Engineer: The target is the ArnR1-like winged helix-turn-helix domain-containing protein from Pseudaminobacter salicylatoxidans: MDCIFPHEVEALEMLAGLRPRTSDAWIKLCLENLSREGLCTEGPNYRLTQAGKAYLTLVIGSLQPES

The starting nanobody, numbered sequentially, is: QVQLVESGGGLVQPGGSLRLSCAASGSIVSNNDHGWYRQAPGKQRELVAHILSSGRTLYADSVKGRFTISRDNAKNTVYLQMNSLKPEDTAVYYCNEFSGSDSESYLEWLRGIVSWGQGTQVTVSS

Predicted complex (target, then binder):
């Protein structure tokens, strides 16, 4: 099963702490794809890279630091 | 203390081009990530282009193919080349510097970008 666009952003949001984590089967496929693109580190302790943080910010379209 | 000074804004016709400059002091631009942000009246500030210390670049879909972020290490300056400008590109443009690591949380990373200068106005109008 391939990682598709809406799930790729959901995976980034989970790593960012903006979305609850899930153990759904497709999440590992998305994380492996993101790691290949340099947007997160290699597993099993996936973290956003600086590229992943920037990409997520570009995708969500606005800066709203939590107060 | 890092200081970033934006310049190069102005009034330009639709389809025109501008190059914005972000001159840094107190840091070395090749060692850090930088981003260009814009804020139109009544809207929230948004990241439009990002350059990693490695030289990798990332863009918002709205500017992809039209804007290019780059840097000149000899001048310690980050640029935003803006081509094919549209009225919706009208905004104040700001640059920022990011210094952090992969171990930094996303929310910590976002808080590190809250220091803003005065920016440079870009107006695209016929």
């Amino acid at each position: 099963m391939d990682c598709i666009f809406p799930h790729e952003v959901e995976a980034l949001e989970m790593l960012a702490g903006l979305r609850p984590r899930t153990s759904d089967a497709w999440i590992k496929l998305c994380l492996e794809n993101l790691s290949r693109e340099g947007l997160c580190t290699e597993g099993p302790n996936y973290r956003l890279t600086q590229a992943g943080k920037a990409y997520l910010t570009l995708v969500i379209g606005s800066l709203q630091p939590e107060s | 203390q890092v200081q970033l000074v934006e310049s190069g804004g102005g009034l330009v016709q639709p389809g025109g081009s501008l190059r914005l400059s972000c001159a840094a002091s107190g840091s070395i631009v090749s060692n850090n990530d930088h981003g260009w942000y814009r804020q139109a009246p009544g809207k929230q500030r948004e990241l439009v282009a990002h350059i990693l210390s490695s030289g990798r670049t990332l863009y918002a879909d709205s500017v992809k193919g039209r804007f290019t972020i780059s840097r000149d290490n000899a001048k310690n300056t980050v640029y935003l080349q803006m081509n094919s400008l549209k009225p919706e590109d009208t905004a104040v443009y700001y640059c920022n510097e990011f210094s952090g690591s992969d171990s930094e949380s996303y929310l910590e990373w976002l808080r590190g970008i809250v220091s803003w200068g005065q920016g440079t106005q870009v107006t695209v109008s016929s």

Analyst: All structures and binding effects here are computer predictions, not measurements.

Engineer: What does F98->Y do in the nanobody's CDR3, where the phenylalanine has no lasting target contact?

Analyst: Predicted binding is essentially unchanged, so the starting design remains our template. The tyrosine finds no steady partner either, though binder L110 now meets target P65.

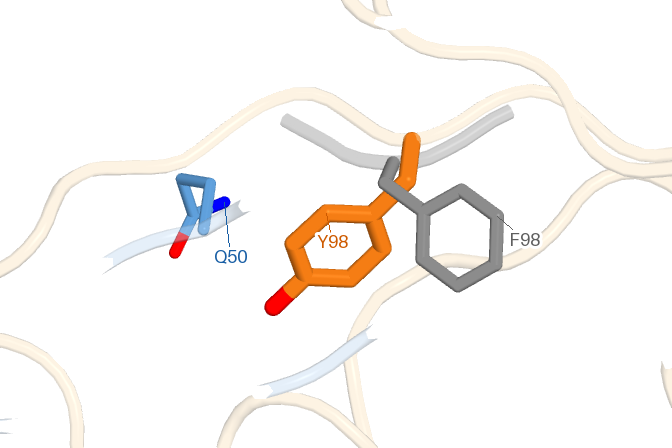
F98->Y near target Q50, with the old side chain gray, the new one orange and target residues blue. Dashes in these pictures mark polar contacts in a single prediction; the description keeps to bonds found in a majority of the models.

Engineer: CDR3's Y106 nestles among target A16, L18, L48, K53 and L56 and hydrogen-bonds to T57. How about Y106->F?

Analyst: It underperforms badly in silico, with no reliable binding pose. Phenylalanine lacks only the hydroxyl, suggesting that the bond to T57 matters greatly.

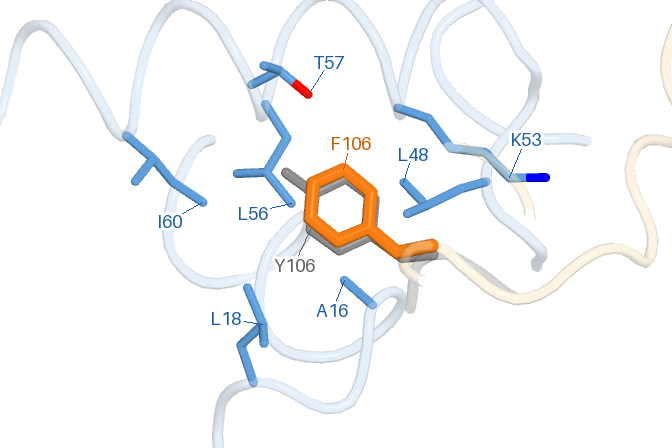
Y106->F among target A16, L18, L48 and T57.

Engineer: And H50->Y in CDR2, where histidine rests against target A54?

Analyst: That is predicted to strengthen binding and becomes the template. The partner is still A54, but the larger, less polar ring may cover its methyl group better.

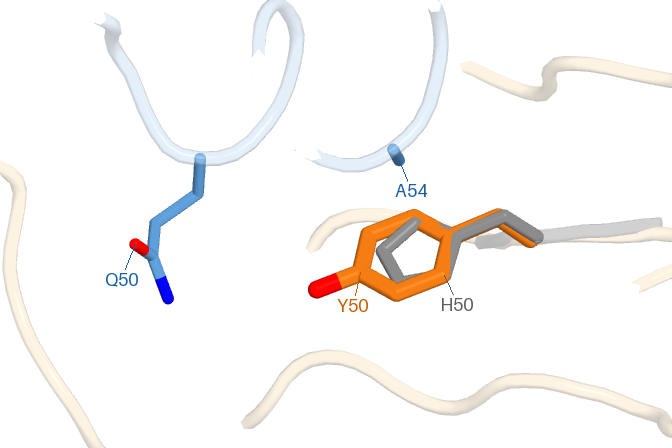
H50->Y beside target Q50 and A54.

Engineer: D102 in CDR3 touches target T49 and hydrogen-bonds to the backbone of Q50. What happens with D102->S?

Analyst: It is predicted to weaken binding sharply, and the complex becomes uncertain. Serine, shorter and uncharged, probably cannot replace a carboxylate accepting that backbone bond.

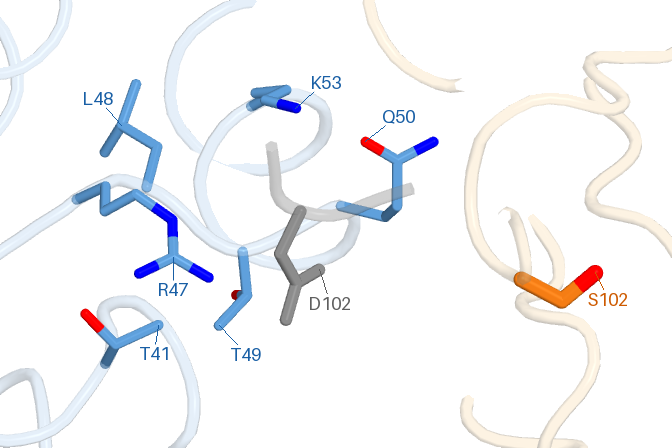
D102->S on the earlier pose, near target T49 and Q50.

Engineer: Consider Y50->H + S101->P + D102->S. These positions contact target A54, K53 through a backbone hydrogen bond, and T49 and Q50, respectively.

Analyst: This variant falls far behind in silico, without a dependable pose. Proline may constrain the loop, but D102->S is already damaging alone, so its effect is unclear.

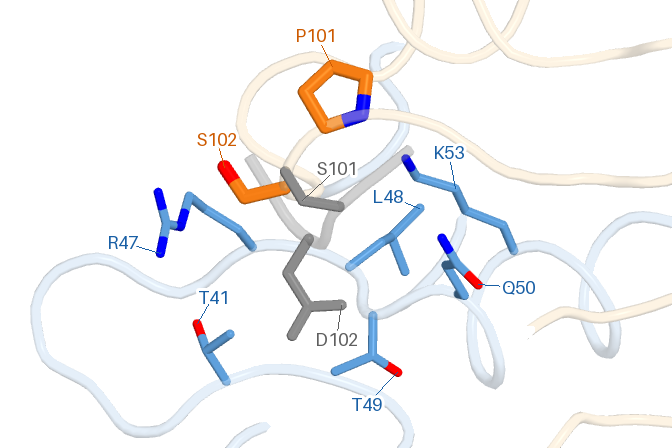
S101->P and D102->S near target T49, Q50 and K53.

Engineer: What about S105->N, where CDR3's serine only grazes target K53?

Analyst: Predicted binding weakens greatly, and no convincing pose emerges. So slight a contact doesn't explain that; perhaps the loop needs a small residue here.

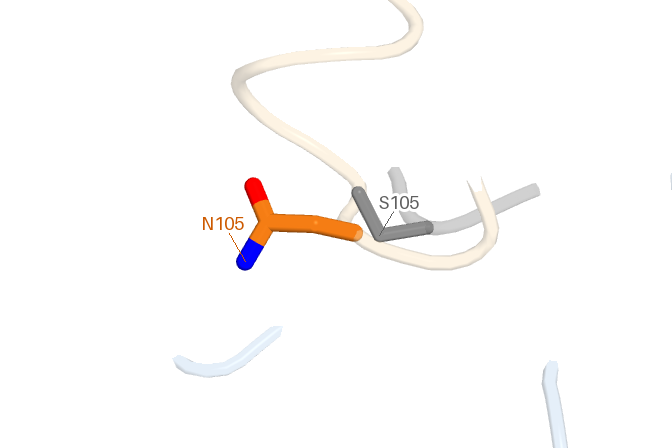
S105->N, with no target residue close enough to draw.

Engineer: Binder Y50 lies against target A54. How does Y50->L compare?

Analyst: It underperforms in silico. The pose shifts, with leucine touching target A54, Y55 and L58. Binder R56 gains a salt bridge to target E8, but binder L47 loses target T57, and binder L52 trades target Q50 and A51 for L39. A flat ring may seat the nanobody better than a branched chain.

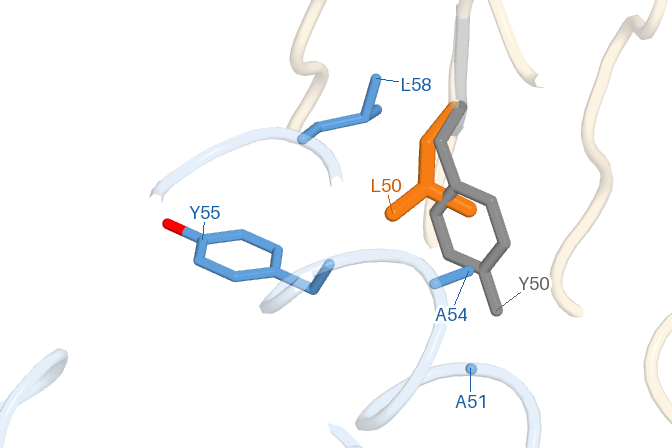
Y50->L near target A54, Y55 and L58, with the old binder laid onto the new pose.

Engineer: CDR3's L110 leans on target L63. What does L110->F give?

Analyst: A large predicted loss of binding, with no trustworthy placement. Both residues are hydrophobic, so the rigid ring's shape is a plausible problem.

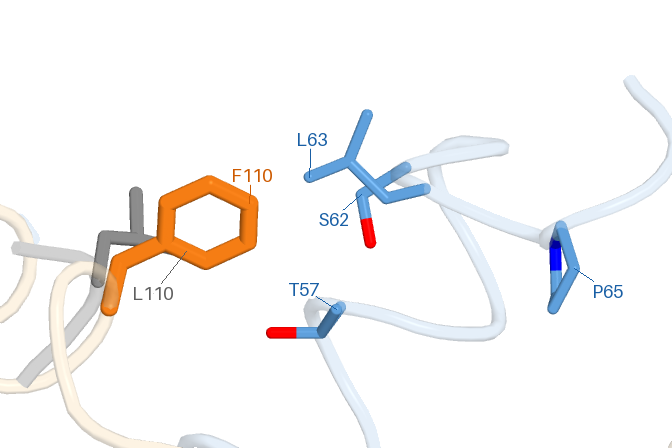
L110->F near target T57, L63 and P65.

Engineer: How about Y106->M, at the tyrosine that fills the target's pocket around L18 and L48 and bonds to T57?

Analyst: It heavily underperforms in silico, leaving the pose unresolved. Methionine is hydrophobic but offers neither ring nor hydroxyl, which this pocket seems to want together.

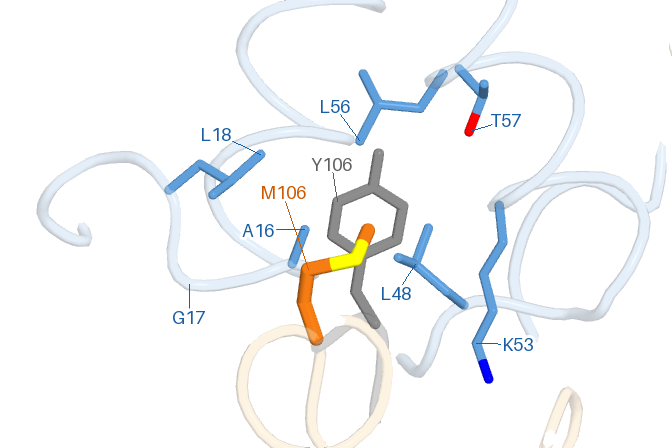
Y106->M among target L18, L48, L56 and T57.

Engineer: Take S101->G + D102->G + Y106->F, at residues that hydrogen-bond to target K53, Q50 and T57, respectively.

Analyst: The set is predicted to weaken binding severely, with no credible pose. Glycines may loosen CDR3, although Y106->F alone could account for the loss.

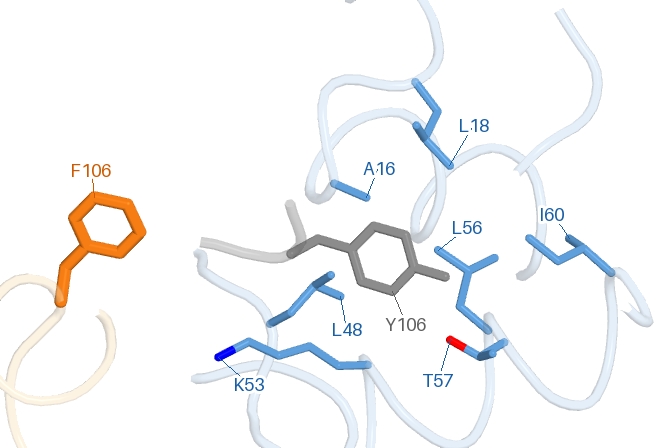
Y106->F on the earlier pose, among target L18, L48 and T57.

Engineer: And Y106->W, with that same pocket and T57 bond in play?

Analyst: Again it greatly underperforms in silico, and the docking is uncertain. Tryptophan can donate a hydrogen bond, but its size and donor position probably don't match tyrosine's fit.

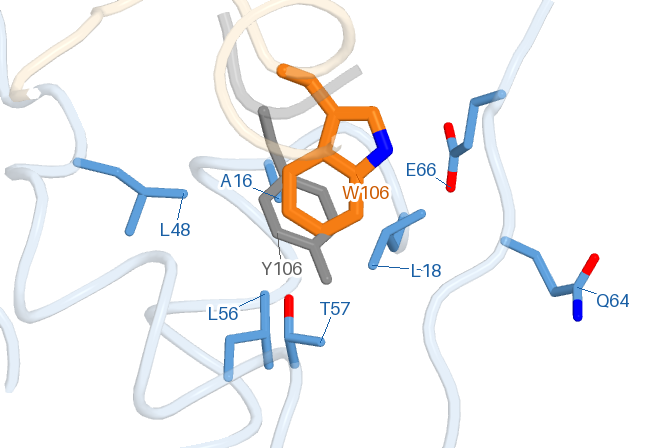
Y106->W near target A16, L18, L56 and T57.

Engineer: The binder's L58, in CDR2, sits against target A51 and Y55. What of L58->W?

Analyst: Predicted binding drops steeply, with no well-defined complex. The indole may be too bulky for this close approach to the target helix.

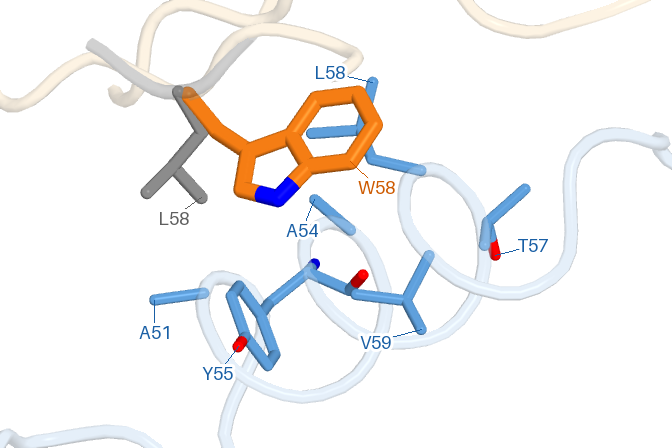
Binder L58->W on the earlier pose, beside target A51, A54 and Y55.

Engineer: V114 in CDR3 has no consistent target contact. What does V114->N do?

Analyst: It outperforms the template in silico and is carried forward. Asparagine makes no steady contact either, so the interface doesn't explain the gain; an effect on loop shape is possible.

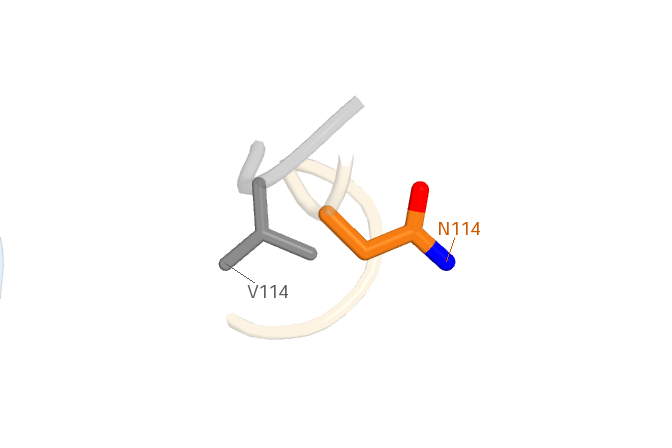
V114->N, with no target residue near enough to show.

Engineer: What about Y50->P + S101->L + D102->Y? The tyrosine touches target A54, the serine bonds to K53, and the aspartate meets T41, T49 and Q50.

Analyst: Together they are predicted to weaken binding drastically, and no pose is reliable. Proline may disturb the binder's strand, and tyrosine removes the carboxylate at 102, but their effects can't be separated.

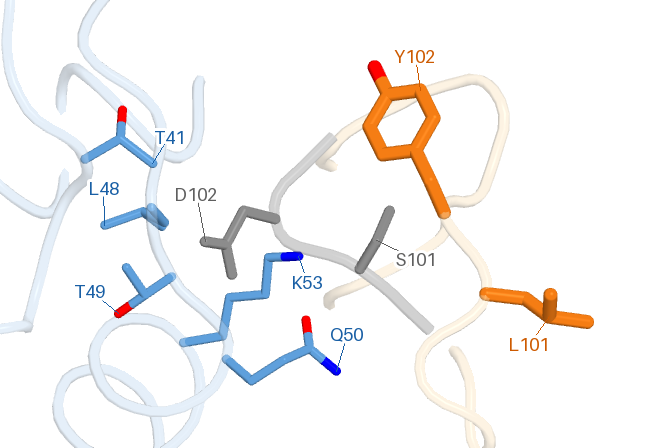
S101->L and D102->Y on the earlier pose, near target T49, Q50 and K53.

Engineer: Consider R56->G + D102->S + L107->F. CDR2's arginine bonds to target E37's backbone, the aspartate bonds to Q50's, and CDR3's leucine brushes P65.

Analyst: The variant underperforms by a wide margin in silico. F107 reaches target L18, but G56 has no steady contact and S102 only skims its neighbours. Losing both hydrogen bonds likely outweighs any added packing.

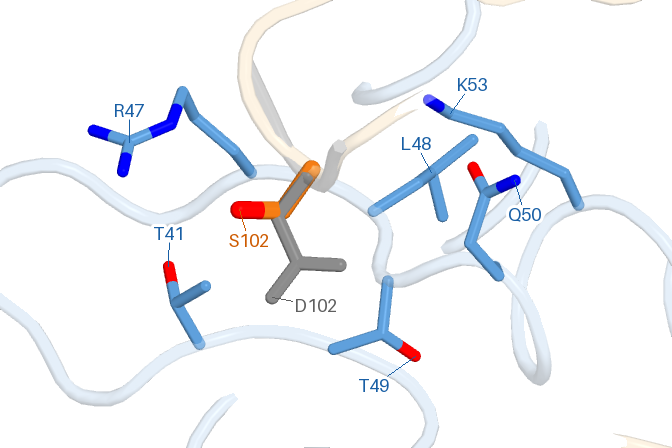
D102->S near target T41, T49, Q50 and K53.

Engineer: And F98->Y + E104->V + L107->F, all in CDR3? F98 has no steady partner, E104 makes a backbone hydrogen bond with target K53, and L107 grazes P65.

Analyst: This combination is predicted to strengthen binding and becomes the template. Y98 meets target Q50, F107 lies against L18, and V104 keeps the K53 bond, which evidently doesn't need glutamate. Binder D33 and Q44 gain hydrogen bonds to target Q50 and S62, respectively. Meanwhile, binder S101 loses its K53 bond, and D102 gives up T49 and its Q50 bond, packing against Q50 instead. Extra hydrophobic contact may help, but no single change can be credited.

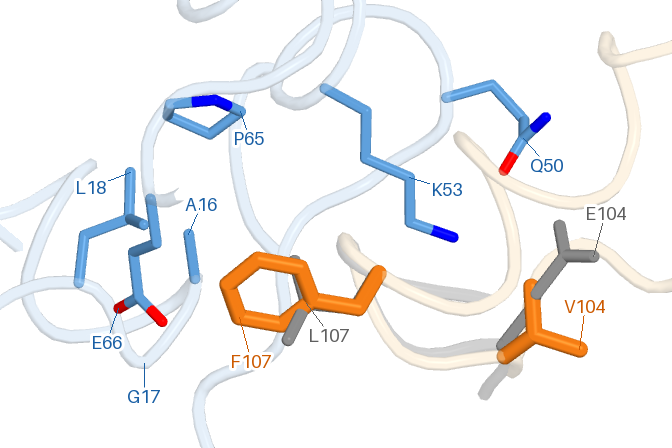
E104->V and L107->F near target L18, K53 and P65.

Engineer: CDR3's S103 scarcely reaches target R47. How does S103->E fare?

Analyst: It performs about the same in silico, and the template stays. Despite the opposite charges, glutamate only brushes R47, with no salt bridge.

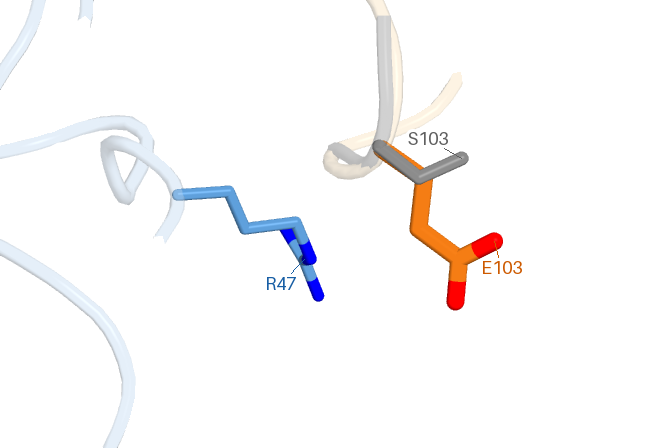
S103->E beside target R47.

Engineer: L52 in CDR2 contacts target Q50 and A51. What happens with L52->W?

Analyst: It is predicted to weaken binding substantially. Tryptophan keeps only A51, binder D33 and D102 lose target Q50, and binder L58 loses A51. The bulky ring probably pushes its neighbours off the helix.

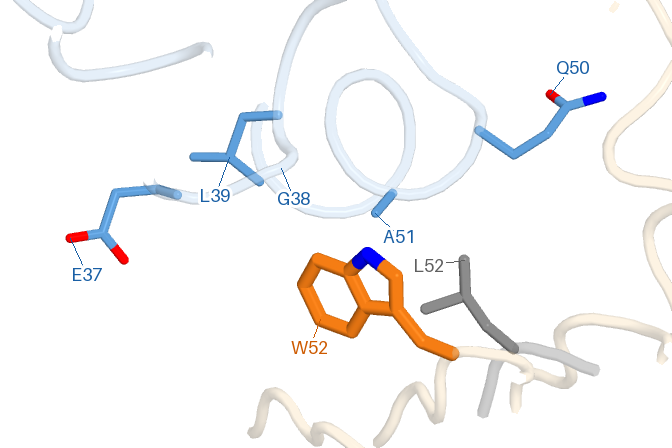
L52->W near target L39, Q50 and A51.

Engineer: How about D33->Y + V104->D + Y106->E? CDR1's aspartate bonds to target Q50, the valine bonds to K53, and the tyrosine occupies the pocket by T57.

Analyst: It trails the template badly in silico, without a believable pose. Putting a charge in that largely hydrophobic pocket is a likely cost, though the changes aren't separated.

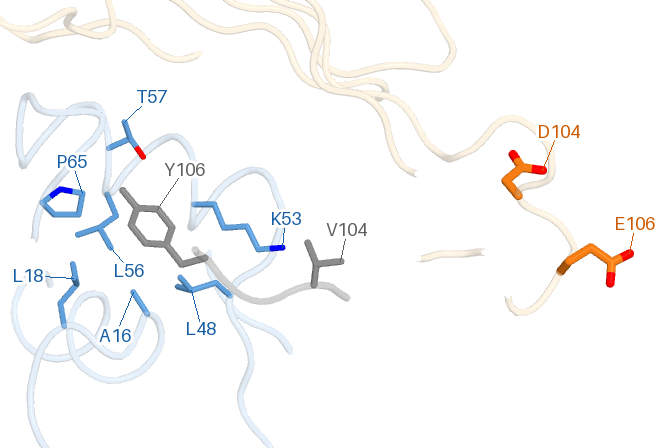
V104->D and Y106->E on the earlier pose, near target L18, K53 and T57.

Engineer: Which design comes out best overall?

Analyst: The one carrying H50->Y + F98->Y + E104->V + L107->F + V114->N. It far outperforms the start in silico, with a confidently modelled interface: QVQLVESGGGLVQPGGSLRLSCAASGSIVSNNDHGWYRQAPGKQRELVAYILSSGRTLYADSVKGRFTISRDNAKNTVYLQMNSLKPEDTAVYYCNEYSGSDSVSYFEWLRGINSWGQGTQVTVSS

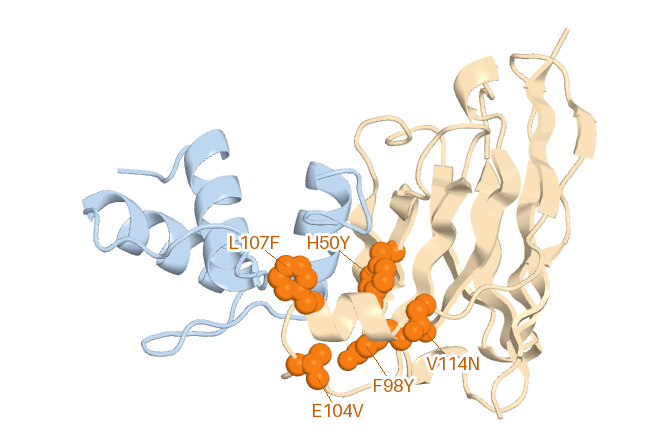
The final complex, with the target pale blue, the binder pale orange and the changed side chains as orange spheres.

Engineer: So what does this target want from a binder?

Analyst: The predictions favor tyrosine at binder position 106, filling the pocket of target A16, L18, L48, K53 and L56 and bonding to T57; no tested substitute matches it. They also favor aspartate at 102 near target Q50, serine at 105, and tyrosine at 50 over target A54.

Along that helix, the binder's leucines at 52 and 58 suit the model, supported by L47 and W109. Binder Y37, R45, L110 and W116 surround target L63, while D33, Q44 and R56 supply hydrogen bonds. Y98, V104 and F107 are favored as a group, and N114 for unclear reasons.

The predictions argue against tryptophan at 52 or 58, phenylalanine at 110, leucine at 50, serine at 102, asparagine at 105, and replacing Y106.